The binder covers a mostly helical surface of its target, an archaeal SWIM-type domain-containing protein, where nonpolar side chains lie among acidic and basic ones. Nothing here has been assayed: structures and effects on binding alike are a model's predictions.

Target sequence: MEPVNWKELLQKLVAEASVLRGERMQAQVLKQTVAHALQQAESESADAKIVGRLDLLLMELTEVTKENVCTNTKCPHYSKRCKMR

Starting minibinder, 92 residues: SRLRRELARLARALLAALSGEARRKLAIVRAGPSPSAAIEEHLSPDDDAVDALAFYFYRSEKSEPLGWSEAETERSGREVLRFMEEVLRRRQ

Modelled complex:
Amino acid sequence: MEPVNWKELLQKLVAEASVLRGERMQAQVLKQTVAHALQQAESESADAKIVGRLDLLLMELTEVTKENVCTNTKCPHYSKRCKMR
Amino acid sequence: SRLRRELARLARALLAALSGEARRKLAIVRAGPSPSAAIEEHLSPDDDAVDALAFYFYRSEKSEPLGWSEAETERSGREVLRFMEEVLRRRQ
Repeated sequence: MEPVNWKELLQKLVAEASVLRGERMQAQVLKQTVAHALQQAESESADAKIVGRLDLLLMELTEVTKENVCTNTKCPHYSKRCKMR
Repeated sequence: SRLRRELARLARALLAALSGEARRKLAIVRAGPSPSAAIEEHLSPDDDAVDALAFYFYRSEKSEPLGWSEAETERSGREVLRFMEEVLRRRQ
């Protein structure tokens, strides 16, 4: 049996997302990685907690990668139109 | 909608089942900028109800203001529903 270590993978992806906060283009790449991981977890019938955690992270990355959205959580324009970040 | 009503029903059931410590953890997770990071930092394997509720609240609070598509809203809702159902089942 060669299952994905979902707990370890999830921890890694969350850590990568935390480092990338405020970097929209790098977040877009990570979003694609998380989306693929979610698809794989669903196809393997992974535990609902794992699927849910991946989906939550995907939604967070979706938020920070939307066009013209400020990605700095300390910025008063966070999740609003912003030229930078 | 039927999905929204069922999600609300399950969320109420999970909230009613939380201990005081679990409620405090939920508040910490909800207050931060990243529920995923807060979950990794503050929750243990026994806090699945808090985990599911954090996902429910993030989806409920962010989907409309940020203009999530109907497809994104529906897909995430089904995943939250599945997660909450599993948590309630395990508590039986």

Binder helix 3 sits against the target's Val14, Arg53 and Glu60. Helix 4 follows the target from Lys49 past Leu56 and Met59 to Lys66, and helix 5 faces the target's Glu42, Ala48 and Val51. Each mutant carries substitutions in the binder and is compared with the working design, the best one so far.

Evaluate Glu79→Arg: better binder, worse binder, or equivalent?

Prediction: Better binder. On binder helix 5, Glu79 touches the target's Val51 but lies near the like-charged Glu42. Arginine keeps the Val51 contact, reaches the target's Leu38 and forms salt bridges with its Glu42 and Asp55, while binder Arg75 gives up its own bridge to Asp55. Turning repulsion into attraction probably explains the gain. Arg79 enters the working design.

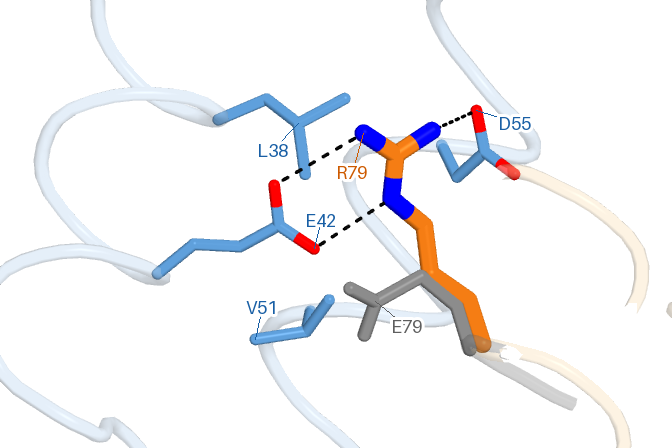
Glu79→Arg beside target Leu38, Glu42, Val51 and Asp55, with the old side chain gray, the new one orange and target residues blue. Only one of the repeated predictions is pictured each time, with dashes for its possible hydrogen bonds; a bond that most other predictions lack is treated as absent in the text.

Weaker or stronger: the binder with Asp51→Glu?

Prediction: Neither. Asp51, on binder helix 4, pairs with the target's Arg53, and the longer glutamate also bridges to target Lys49. Some packing is lost, including that of binder Asp48 against Lys49 and binder Phe83 against target Ala48, which may cancel the benefit. Asp51 stays.

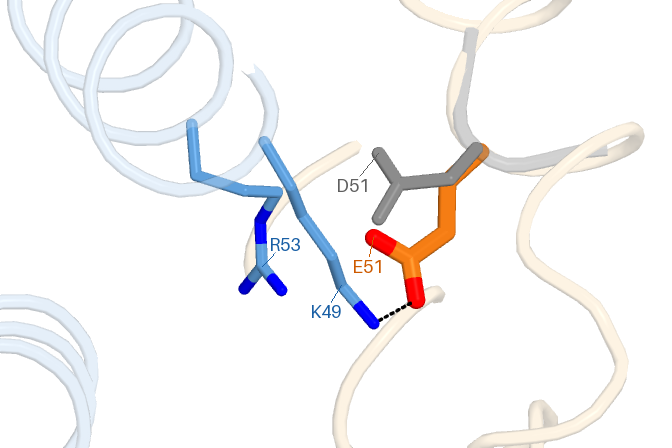
Asp51→Glu with target Lys49 and Arg53.

Do Phe55→Gln and Arg59→Trp together disrupt association with the target?

Prediction: No, association is promoted. Both sit on binder helix 4. Phe55 lies against the target's Gly52, Asp55, Leu56 and Met59, whereas glutamine keeps only Gly52 and Leu56. Binder Trp59 touches target Met59 as the arginine does, and its broad ring may suit that nonpolar side chain better. Neither substitution is tried alone, so the credit cannot be divided. Both are carried forward.

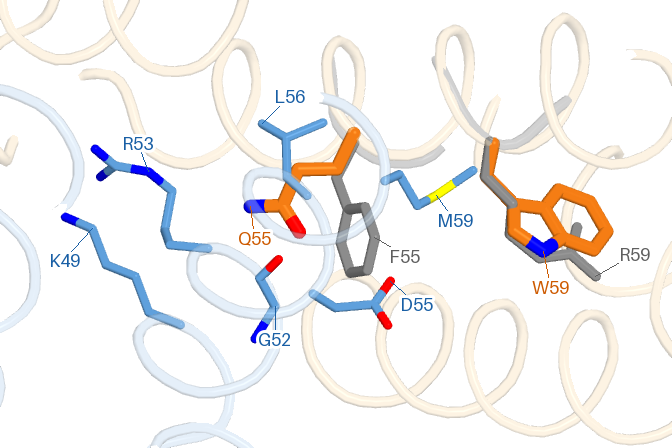
Phe55→Gln and Arg59→Trp with target residues including Gly52, Asp55, Leu56 and Met59.

Tighter or looser binding after Glu40→Ala plus Trp68→Met?

Prediction: Neither, really. Glu40, on binder helix 3, rests on the target's Val14 and forms a salt bridge with its Arg53; alanine hardly reaches either. At binder loop position 68, methionine takes over tryptophan's contact with target Met59. This mutant alone cannot distinguish neutral substitutions from opposing ones, and the pair is not adopted.

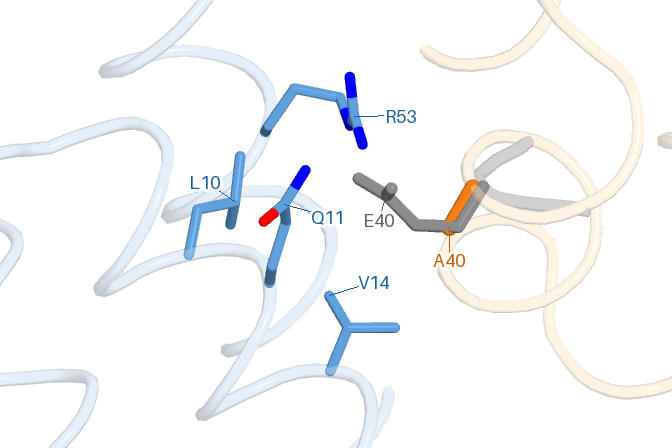
Glu40→Ala with target Leu10, Gln11, Val14 and Arg53.

Should the Arg79→Asp mutant be considered a downgrade from the working design?

Prediction: Yes, a downgrade. Aspartate puts negative charge beside the target's Glu42 and Asp55, giving up arginine's salt bridges and its contact with target Leu38. Binder Ser76 also loses a hydrogen bond to Asp55. Both acids rank below arginine here, which suggests that this patch favors positive charge. Arg79 stays.

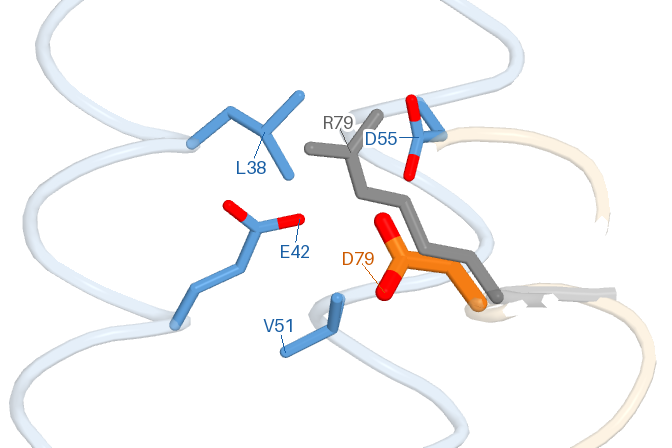
Arg79→Asp with target Leu38, Glu42, Val51 and Asp55.

Is the Glu40→Gln mutant predicted to be the better binder?

Prediction: No, comparable. Glutamine cannot form the salt bridge with target Arg53, but it still lies against the target's Val14 and also touches its Gln11. Enough length to pack may therefore matter more than charge at this binder position. The working design keeps Glu40.

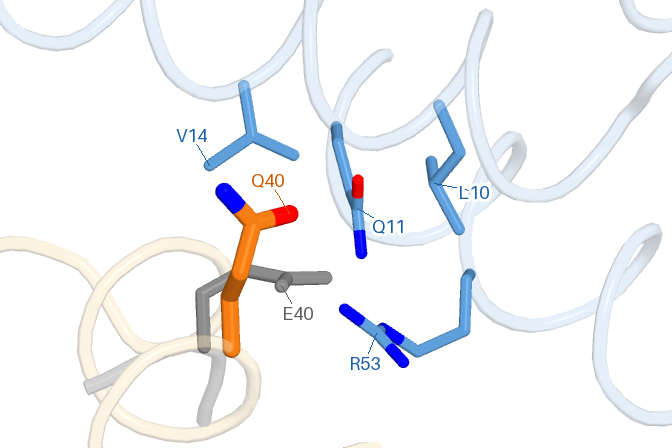
Glu40→Gln with target Leu10, Gln11, Val14 and Arg53.

Evaluate Pro35→Arg: better binder, worse binder, or equivalent?

Prediction: Equivalent. Pro35 begins binder helix 3, against the target's Leu56 and Glu60. Arginine holds on to Leu56 and makes a backbone hydrogen bond with Glu60. Elsewhere, binder Gln55 gains contact with target Arg53, while some packing against the target's Met59 and Glu63 disappears. The changes seem to balance, and Pro35 remains.

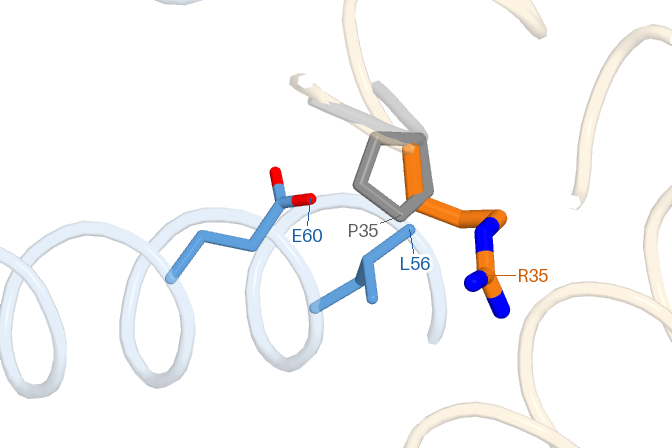
Pro35→Arg with target Leu56 and Glu60.

Weaker or stronger: the binder with Asp48→Glu and Lys62→His?

Prediction: Much weaker. Toward opposite ends of binder helix 4, Asp48 forms a salt bridge with target Lys49 and Lys62 with target Glu63. Each replacement only grazes the former partner. Binder Glu40 also loses its bridge to target Arg53, and binder Pro35 and Gln55 come away from target Leu56. The loosening appears widespread, but cannot be assigned to either substitution alone. Neither is kept.

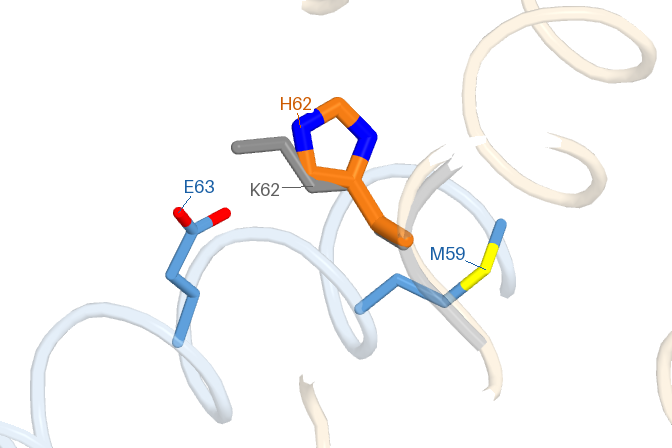
Lys62→His with target Met59 and Glu63.

Does Trp68→Met on its own disrupt association with the target?

Prediction: No, association is promoted. Either side chain reaches from the binder loop to target Met59, so the contacts do not explain the gain, though flexible methionine may fit more easily. Because the same substitution brings no improvement alongside Glu40→Ala, that alanine probably carries an offsetting cost. Met68 joins the working design.

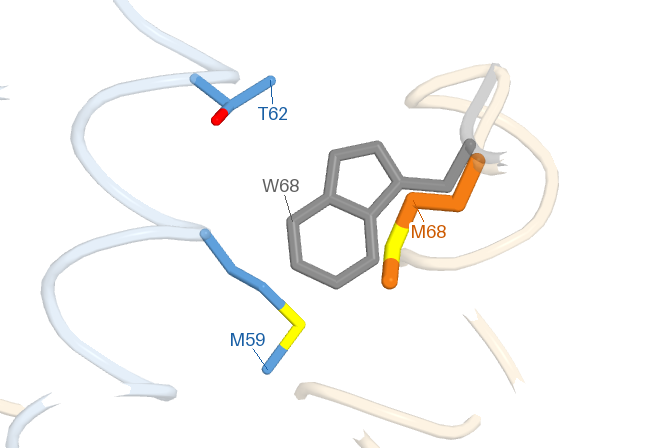
Trp68→Met with target Met59 and Thr62.

Tighter or looser binding after Tyr58→Trp plus Phe83→Thr?

Prediction: Looser. On binder helix 4, tryptophan covers the target's Leu56, Met59 and Glu60 as tyrosine does, but lacks its hydrogen bond to target Glu63. On helix 5, threonine trades phenylalanine's packing against the target's Ala48 and Lys49 for a hydrogen bond to the Ala48 backbone. Binder Asp48, Gln55 and Trp59 lose packing too. Either substitution could be responsible, and both are set aside.

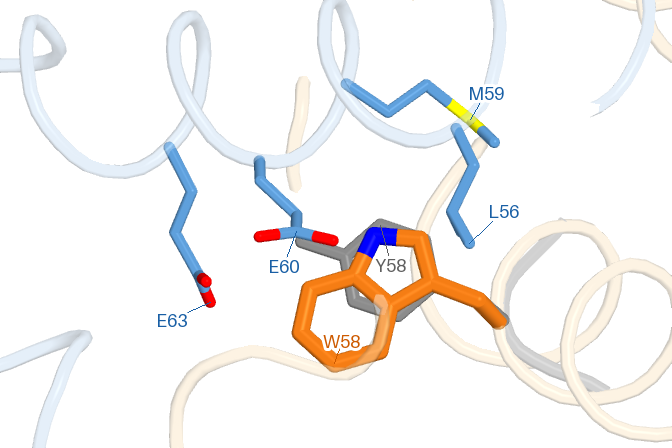
Tyr58→Trp with target Leu56, Met59, Glu60 and Glu63.

Should the mutant with Ile39→Glu and Phe83→Asp count as a downgrade?

Prediction: Yes, a large downgrade. In the working design, Ile39 on helix 3 leans on target Arg53, and Phe83 on the target's Ala48 and Lys49. The model cannot place this mutant reliably, so its contacts are unknown. Acids might seem suited to these basic neighbors, but arginine and lysine also have nonpolar stems, and burying charge against them may be costly. Neither substitution is carried forward.

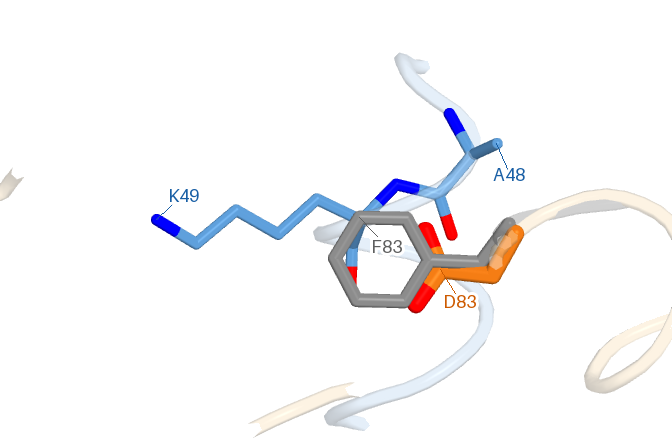
Phe83→Asp with target Ala48 and Lys49, the mutant laid onto the working design's pose.

Is the Asp48→Leu mutant predicted to be the better binder?

Prediction: No, far worse. Leucine still touches target Lys49 but cannot pair with its charge. Contacts along binder helix 3 shift as well: Ser36 and Glu40 leave target Val14, and Ser36 replaces Pro35 against target Leu56. The lost salt bridge is a likely cause, consistent with its absence from the mutant containing Glu48. The binder keeps Asp48.

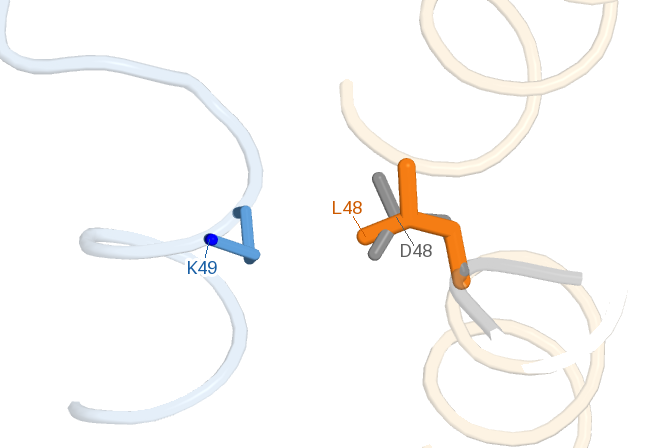
Asp48→Leu with target Lys49.

Evaluate Phe83→Gln: better binder, worse binder, or equivalent?

Prediction: Worse binder. Glutamine reaches the target's Lys49 but not its Ala48, and binder Asp48 loses its packing against that lysine. A large nonpolar ring seems to cover this spot better than a polar group. The threonine and aspartate mutants fit that reading, although each carries another substitution. Phe83 stays in the binder.

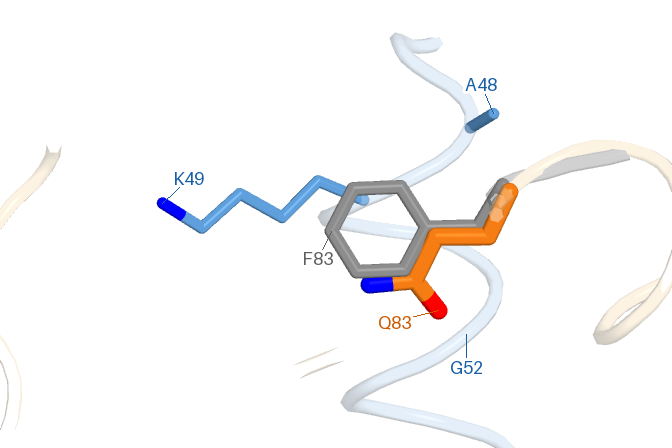
Phe83→Gln with target Ala48, Lys49 and Gly52.

Weaker or stronger: the binder with Ala13→Arg?

Prediction: Neither. Position 13 is on binder helix 1, where neither side chain makes lasting contact with the target, so the added charge presumably has little to act on. Binder Arg79 loses its packing against target Glu42 without evident cost. The substitution is left out.

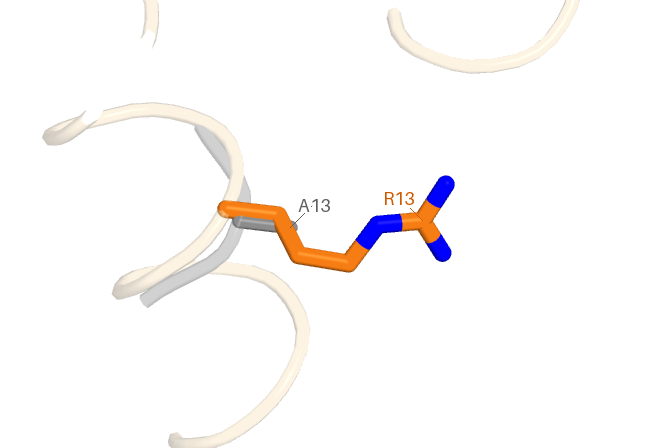
Ala13→Arg, with no target residue near enough to be drawn.

Does Arg82→Ile disrupt association with the target?

Prediction: No, association is essentially unaffected. Arg82, on binder helix 5, rests against target Ala48, which isoleucine only brushes. Binder Trp59 also slips off target Met59. These particular contacts appear dispensable in this setting, but nothing is gained and Arg82 remains.

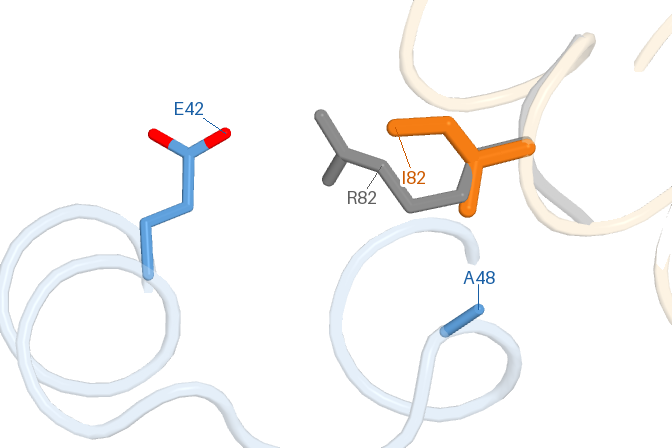
Arg82→Ile with target Glu42 and Ala48.

Tighter or looser binding after Lys62→Arg?

Prediction: Neither, really. Arginine preserves the salt bridge from binder helix 4 to target Glu63 and adds a contact with target Tyr78. Either long, positive side chain seems to serve, with no clear reward for the extra reach. The working design keeps Lys62.

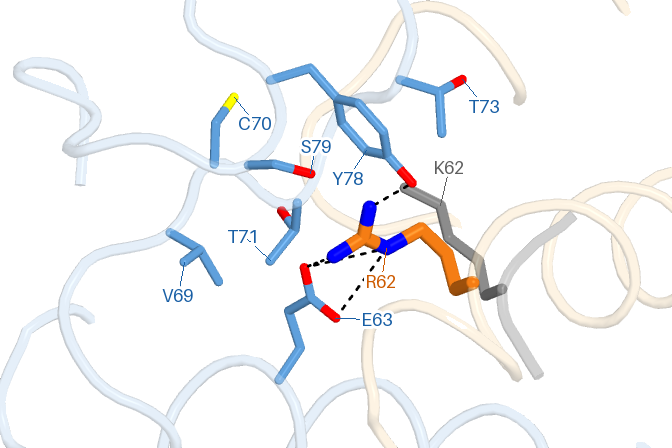
Lys62→Arg with target residues including Glu63 and Tyr78.

Should the Trp59→Pro mutant be considered a downgrade from the working design?

Prediction: Yes, a large downgrade. Binder Trp59 lies against target Met59, but with proline no dependable arrangement of the complex emerges. Proline lacks the backbone hydrogen bond donor that a helix needs and probably distorts helix 4. That is a likelier cause than losing the Met59 contact, which other mutants shed without harm. Trp59 stays.

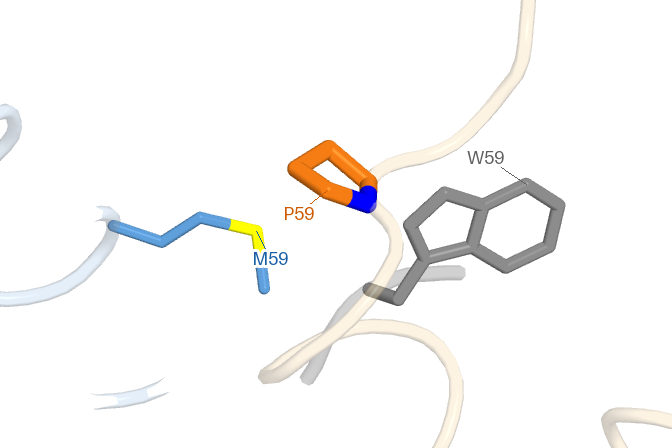
Trp59→Pro with target Met59, the mutant laid onto the working design's pose.

Is the Asp51→Arg mutant predicted to be the better binder?

Prediction: No, worse. Arginine touches target Lys49, but replaces the salt bridge to target Arg53 with a positive charge close to both residues. Binder Ile39 loses contact with Arg53, and binder Gln55 with target Leu56. Since glutamate is tolerated here, charge repulsion is the likely explanation. Asp51 is retained.

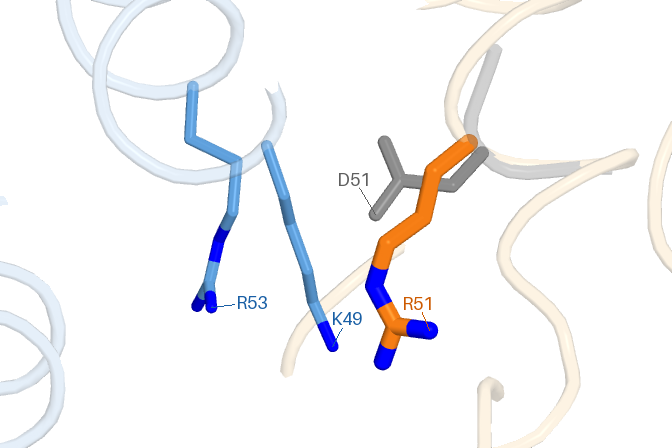
Asp51→Arg with target Lys49 and Arg53.

The best design in the series combines Phe55→Gln, Arg59→Trp, Trp68→Met and Glu79→Arg. It ranks far above the start in predicted binding, and its interface is modelled with confidence.

Final sequence: SRLRRELARLARALLAALSGEARRKLAIVRAGPSPSAAIEEHLSPDDDAVDALAQYFYWSEKSEPLGMSEAETERSGRRVLRFMEEVLRRRQ

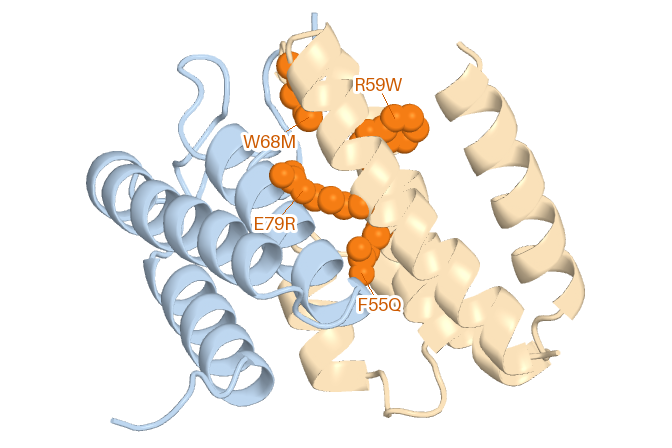
The whole final complex, with the target pale blue, the binder pale orange and side chains that differ from the start as orange spheres.

The predictions favor a binder that matches this target's charges patch by patch. The target's Glu42 and Asp55 call for a long, positive side chain at binder position 79, as arginine provides. Its Lys49 and Arg53 call for acids: aspartate at binder position 48, and aspartate or glutamate at 51. Target Glu63 accepts either lysine or arginine at binder position 62.

Between these charges, the predictions favor close packing. Binder Phe83 covers the target's Ala48 and Lys49, binder Met68 is preferred to tryptophan beside target Met59, and binder Gln55 and Trp59 are supported as a pair. Binder position 40 seems to need enough length to reach target Val14, with charge optional. Binder Ile39 and Tyr58 are sensible to retain, though they are changed only alongside position 83. The hydrogen bonds from binder Ser34 and Ser36 to target Glu60 are present in the final design, but their worth is untested.

The predictions weigh against an acid at binder position 79, a positive charge at 51, loss of the salt bridge at 48, a polar replacement at 83 and proline in the middle of helix 4. The substitutions tried at binder positions 13, 35 and 82 make little predicted difference.